Minibinder design against a DUF3231 family protein from Bacillaceae

Target sequence: MENKHNHVMLTSSKLSYLWTTYLSDSMSICIFKHFLQHIEDEEIKAIVTFAMQSSEKHINFIREIYSKEDIQIPQGFTEADINLKAKRLFSDVFYLQYIKNMSKGGLVTYGRVIQNIYRQDILTFFNTCLMQTIELNTKVTNLLLEKGIALRPPTIPYPKK

Starting binder sequence: SKSEEKEKAVRRVLEKFSEFMEALADDDDDDDDDAGTEFLRFNLAVLIALLPKDEDDEEIFDF

Here is the predicted structure of the unmutated complex.
Amino acid sequence: MENKHNHVMLTSSKLSYLWTTYLSDSMSICIFKHFLQHIEDEEIKAIVTFAMQSSEKHINFIREIYSKEDIQIPQGFTEADINLKAKRLFSDVFYLQYIKNMSKGGLVTYGRVIQNIYRQDILTFFNTCLMQTIELNTKVTNLLLEKGIALRPPTIPYPKK
Amino acid sequence: SKSEEKEKAVRRVLEKFSEFMEALADDDDDDDDDAGTEFLRFNLAVLIALLPKDEDDEEIFDF
């Protein structure tokens, strides 16, 4: 029995997960290209570079899968969709908050998606995405703490002194 | 003309986003959409901030 025969419906679901990941990563790459033109802090630049390289790897793998399956590769978002000559619009705090939100979204999405994947190459891909996202979240959390940039949740009254 | 460039860029991005969201809707029997679409919507909002726009619109973001 061929290994693809039982997975036609699961392949459709896997295509949906791949589409969502491709969309998100292509958008993020555009955003990172703008960030990298303006970031001066080398530690922040390193985290953004790591995130962009991870997104690029995701895009390349998804393109390979679509090509093997003879499915039209999505265009996604490209440099034509942004003004790379835009002035610096964002603070260093925003760069880190963006990465934190990206890692939050990825942790939730990848953790849920891998529960429904049985095709081994796609499961391995999303497992890798999850591990990269854990690393990214750790990096950005550590840098936020190191720089004393507090994300202030709603406060509980503090004891005086 | 900045207003016109901003409007065309926003429309183009929203059309691409709608195409991706329509493909996702083919698998709409699941709650996965809430987690995935929340990040996609956040990412879209940041991308829109990077489009050509009037200087007066810079207060769109309060993360």

The structures and binding effects described here may be plausible, but all were computed and none was measured.

1. G36F+V46I+F61I scored above the starting design and became the parent sequence. The starting binder could not be placed reliably on the target, but this one could. In its second helix, Phe36 rested against the target's Thr20, Ser24 and Thr109, while Ile46 met a hydrophobic patch formed by Ile31, Phe90, Phe94 and Tyr98. Ile61, in a loop, made no lasting contact. The added nonpolar surface probably helped seat the helix, though no single mutation could be credited.

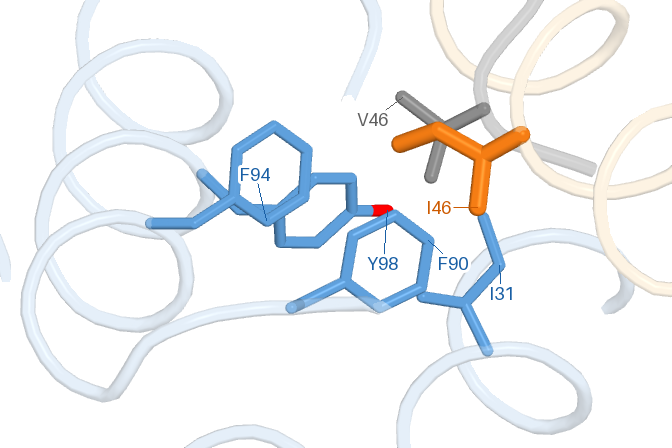
V46I beside target residues Ile31, Phe90, Phe94 and Tyr98, with the old side chain gray, the new one orange and the target's residues blue. These views use one predicted model apiece and draw its polar contacts as dashes; the text counts only contacts that most of the models share.

2. R12E+F42H was predicted to bind worse and was dropped. Arg12, in the binder's first helix, had formed a salt bridge with target Asp81 and a hydrogen bond to the backbone of Ala80. Phe42, in the second helix, had lain against the target's Phe94, Tyr98 and Asn101. The variant had no dependable binding mode, perhaps because glutamate repelled Asp81, because histidine was too polar for the aromatic patch, or both.

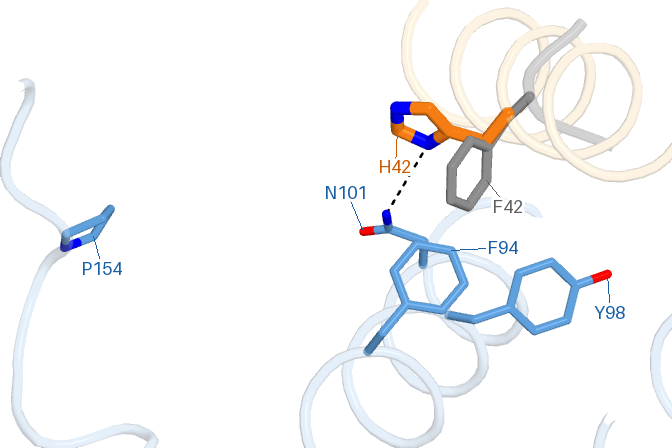
F42H with target residues Phe94, Tyr98 and Asn101.

3. D29P gave a predicted gain and was carried forward. This binder loop position had no persistent target contact as either residue. Elsewhere, binder Phe20, Leu24 and Asp34 gained contacts with the target's Ser24, Thr20 and Val108, respectively. Proline restricts the backbone, so it may have steadied the loop between the helices.

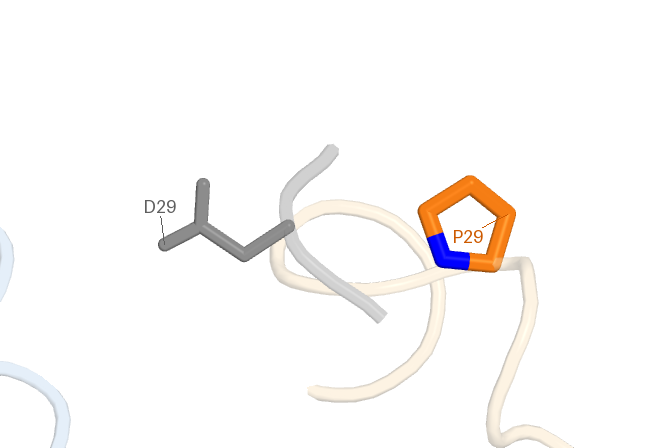
D29P, with the old binder laid onto the new pose and no target residue near enough to draw.

4. A9V+F39Q+F42S scored far below the parent sequence and was discarded. In the binder's second helix, Phe39 had covered the target's Tyr98, Asn101 and Met102, next to Phe42 on Phe94 and Tyr98. Ala9, in the first helix, had been outside the interface. The variant's placement was uncertain, most likely because smaller polar side chains could not replace the rings on this largely hydrophobic surface.

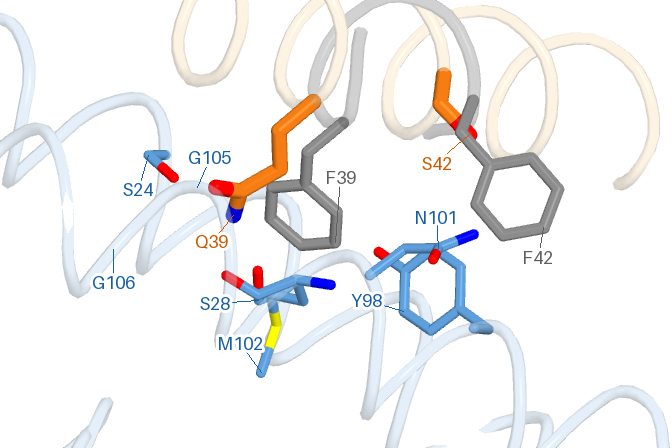
F39Q+F42S with target residues including Tyr98, Asn101 and Met102.

5. I46W brought a large predicted loss and was not kept. Binder Ile46 had fitted among the target's Ile31, Phe90, Phe94 and Tyr98, and with tryptophan there the complex could no longer be modelled with confidence. Both residues are hydrophobic, which suggested that the site had too little room for the bulky indole.

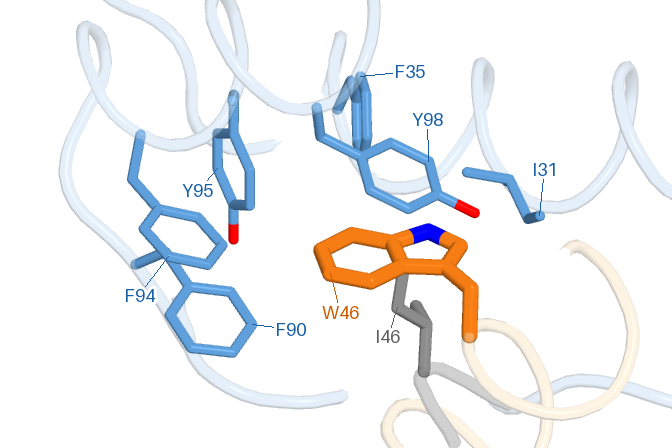
I46W among target residues including Ile31, Phe90, Phe94 and Tyr98.

6. D34E+I46F was inferior by the score, so the parent sequence stayed. Asp34, in the binder's second helix, had touched target Val108 and formed a salt bridge with Arg112. No reliable arrangement emerged for the variant. Glutamate preserved the charge, so the ring at binder position 46 was the likelier cause, in line with step 5, although the longer acid could have contributed.

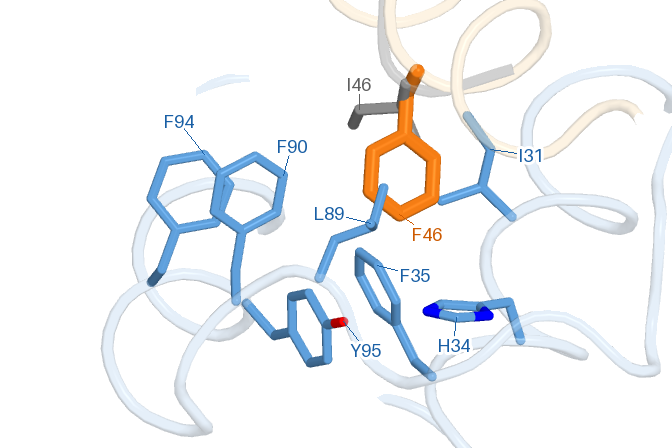
I46F with target residues including Ile31, Phe35, Phe90 and Phe94.

7. L50I scored about level with the parent sequence and was not adopted. Near the end of the binder's second helix, isoleucine kept leucine's contacts with the target's His34, Ile82, Ala86 and Leu89 and a backbone hydrogen bond with Asn83, but no longer reached Phe90. Binder Asp27 and Ala49 gained contacts with target Tyr17 and Leu89, while binder Ala23 and Asp34 lost theirs with Trp19, Val108 and Arg112. The site appeared to accept either isomer.

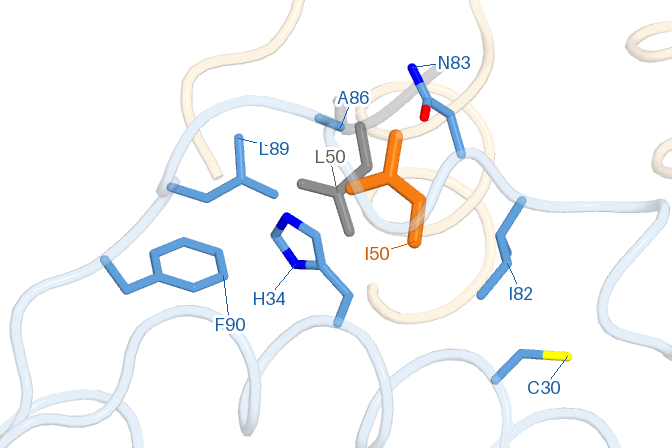
L50I with target residues including His34, Ile82, Asn83, Leu89 and Phe90.

8. F42Y+L44I was expected to hurt binding and was set aside. Binder Tyr42 met the same target residues as phenylalanine had (Phe94, Tyr98 and Asn101), and Ile44 sat more firmly against target Met27 than leucine had. However, binder Asp27 lost a hydrogen bond to target Ser16, and binder Asp34 parted from Val108 and Arg112. The local contacts did not explain the loss; these distant changes or the cost of burying a hydroxyl might have.

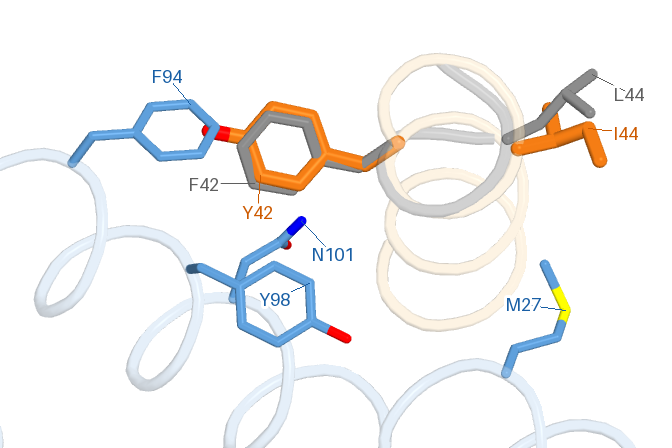
F42Y+L44I with target residues Met27, Phe94, Tyr98 and Asn101.

9. L50I+K53N+D62I was predicted to bind better and became the parent sequence. Binder Ile50 made the same contacts as in step 7. In the loops, Asn53 now grazed target Asn83, and position 62 stayed out of contact. The binder shifted: its Lys16 and Asp27 reached the target's Gln75 and Ser16, Asp33 replaced Asp34 in the salt bridge with Arg112, and contacts with target Trp19 and Val108 were lost. Since L50I alone had been neutral, the gain probably required at least one of the loop mutations.

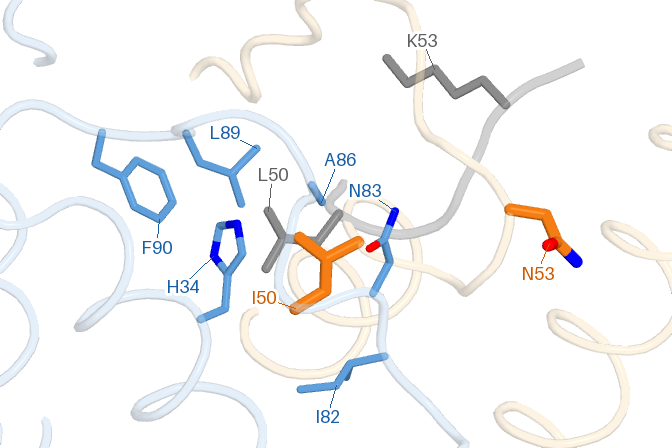
L50I+K53N with target residues including His34, Ile82, Asn83 and Leu89.

10. V13W+A23Y fell far below the parent sequence in score and was dropped. Both positions lay in the binder's first helix, where Val13 had rested against target Asp81 and Ala23 had only brushed Trp19, Thr20 and Leu23. The variant found no convincing placement. Either large ring could have kept this helix from lying close to the target.

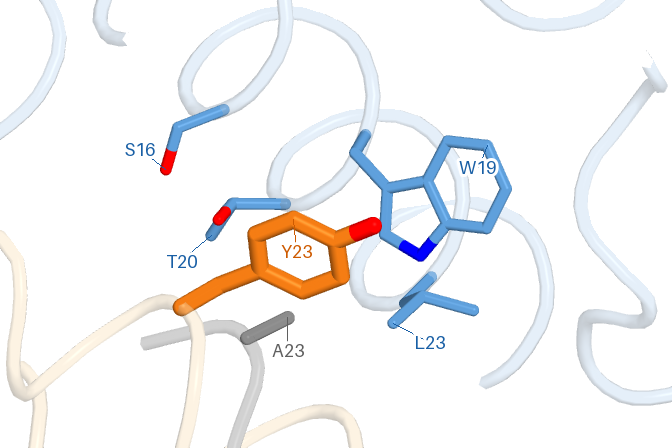
A23Y facing target residues Ser16, Trp19, Thr20 and Leu23.

11. L51I+D57S was superior by the score and was retained. Leu51, in the loop after the binder's second helix, had lightly touched the target's Asp81, Ile82 and Asn83, and isoleucine kept only the light contacts with Asp81 and Asn83. In the third helix, Ser57 gave up aspartate's marginal contact with target Lys87. These small changes did not account for the gain.

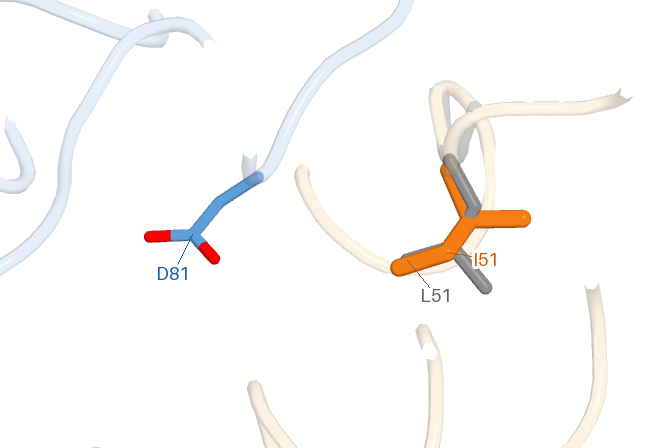
L51I next to target Asp81.

12. F39Y+F63N was predicted to bind worse and was not carried forward. Binder Tyr39 kept phenylalanine's contacts with target Tyr98 and Met102, added Asn101 and hydrogen-bonded to Ser28. Position 63, at the binder's C-terminus, stayed clear of the target. Binder Phe36 and Ile46 gained contacts, but binder Asp27, Phe42 and Ala49 lost theirs with Ser16, Phe90 and Leu89. The hydroxyl may have nudged the second helix, and its new hydrogen bond did not ensure a better score.

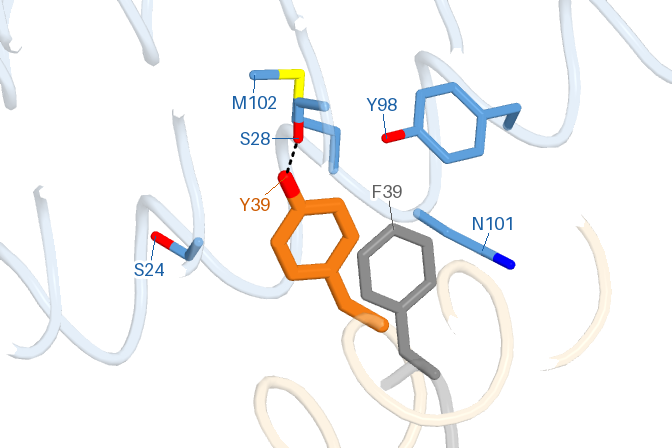
F39Y with target residues including Ser28, Tyr98, Asn101 and Met102.

13. E19Q+F42I+I50K produced a large predicted loss and was discarded. Binder Glu19, in the first helix, had only skimmed target Trp19, whereas Phe42 had lain on the target's Phe90, Phe94 and Tyr98, and Ile50 among His34, Ile82, Ala86 and Leu89. The variant's binding mode was unresolved. Removing the ring and putting a charge into a mostly nonpolar site were both plausible causes.

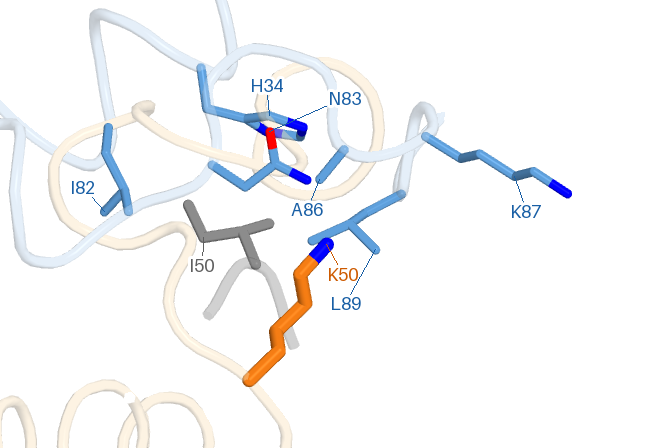
I50K, with the variant laid onto the earlier design's pose, near target residues including His34, Ile82, Ala86 and Leu89.

14. A23W+L44I+I50W was far inferior by the score and was dropped. Binder Ala23 had sat against target Trp19, Leu44 had just reached Met27, and Ile50 had occupied the site by His34 and Ile82. This variant could not be positioned reliably either. L44I had been compatible with a defined complex in step 8, so crowding by one or both tryptophans seemed more likely.

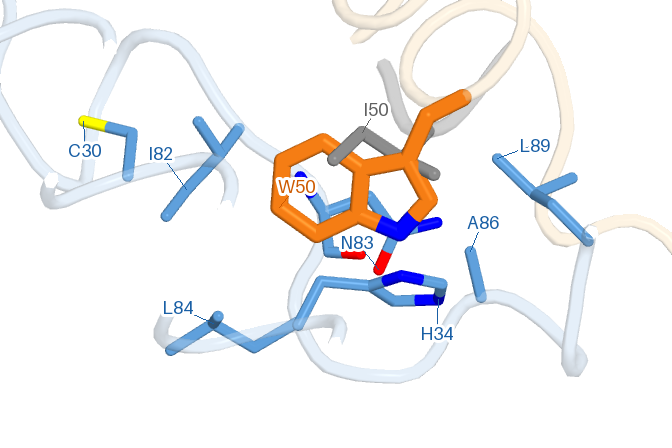
I50W with target residues including Cys30, His34, Ile82 and Leu89.

15. E22R+F63N scored above the parent sequence and replaced it. Neither position 22, in the binder's first helix, nor the terminal position 63 held a steady target contact before or after, so the contacts offered no explanation. Reducing the binder's strong negative charge or removing an exposed ring may have helped. The presence of F63N here also made F39Y the likelier source of the loss in step 12.

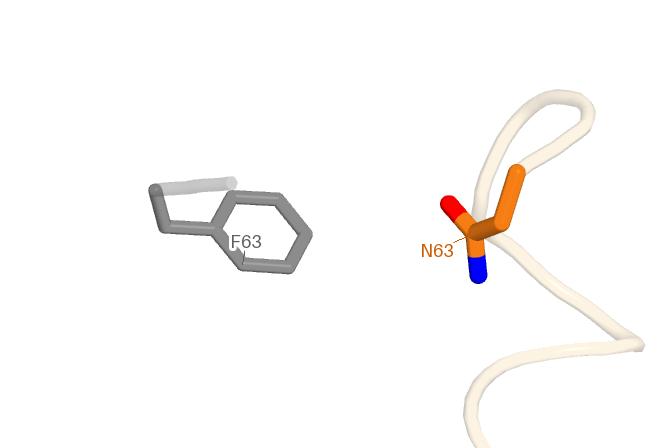
F63N, with the old binder laid onto the new pose and no target residue near enough to draw.

16. A23L was predicted to bind much worse and was not kept. Binder Ala23 had made glancing contacts with the target's Lys14, Trp19, Thr20 and Leu23, while leucine pressed against Trp19. The second helix gained contacts with target Ser24, Tyr98 and Asn101, but Lys16, Leu24 and Asp27 in the first helix lost theirs with Gln75, Thr20 and Tyr17. The larger side chain probably wedged that helix away, consistent with steps 10 and 14.

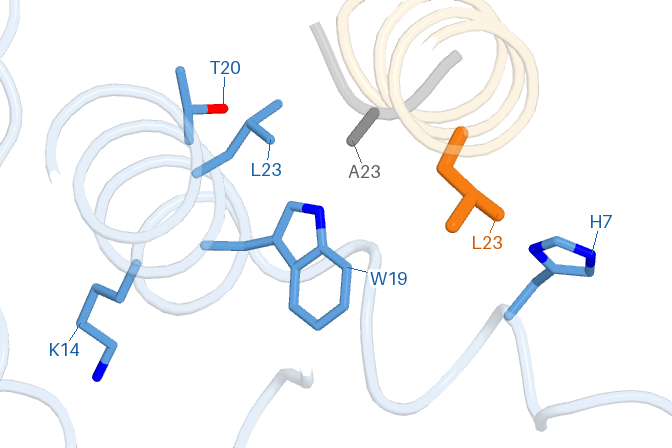
A23L with target residues including Lys14, Trp19, Thr20 and Leu23.

17. A23L+D32E scored below the parent sequence and was also dropped. Binder Leu23 again lay against target Trp19, and loop position 32 had no stable contact with either acid. Binder Phe20 lost its contact with target Met27, and binder Asp27 its hydrogen bond to Thr20, again suggesting a displaced first helix. The contacts did not show why the loss was smaller than with A23L alone.

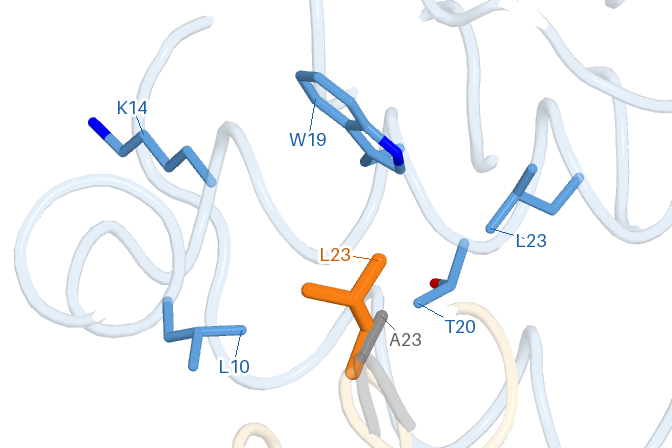
A23L with target residues Leu10, Lys14, Trp19, Thr20 and Leu23.

The best design was the one from step 15, which carried the mutations of steps 1, 3, 9, 11 and 15. It scored far above the starting design and had a confidently predicted interface.

Final binder sequence: SKSEEKEKAVRRVLEKFSEFMRALADDDPDDDDDAFTEFLRFNLAILIAIIPNDEDSEEIIIN

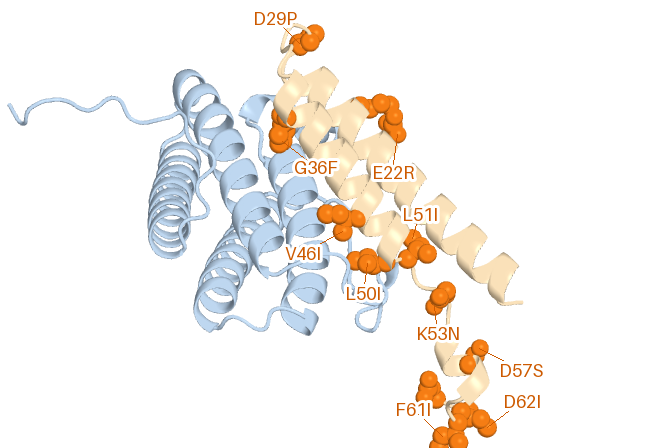
The whole final complex, with the target pale blue, the binder pale orange and the side chains that differ from the start as orange spheres.

The predictions favored a closely fitted hydrophobic face on the binder's second helix. Phenylalanine was preferred at positions 39 and 42, over the target's Tyr98, Met102, Phe90 and Phe94. Position 46 suited isoleucine, against target Ile31, Phe35, Phe90 and Tyr98, and position 50 took isoleucine or leucine beside His34, Ile82 and Leu89. Binder Asn43 hydrogen-bonded to Tyr98, and Leu47 covered the target's Met27, Ile31 and Phe77.

On the first helix, the models favored a small alanine at position 23, with binder Phe17, Phe20 and Leu24 covering the target surface from Thr20 to Met27. Complementary charges surrounded this core: binder Arg12 and Lys16 paired with target Asp81, binder Asp26 with Lys14, and binder Asp31 and Asp33 with Arg112.

The predictions argued most directly against leucine at binder position 23 and tryptophan at 46. With less certainty, because the mutations came in groups, they also disfavored rings at 13, 23, 46 and 50, any replacement tried for Phe39 or Phe42, lysine at 50 and an acid at 12. Positions outside the interface were worth varying too, as the predicted gain from proline at 29 showed.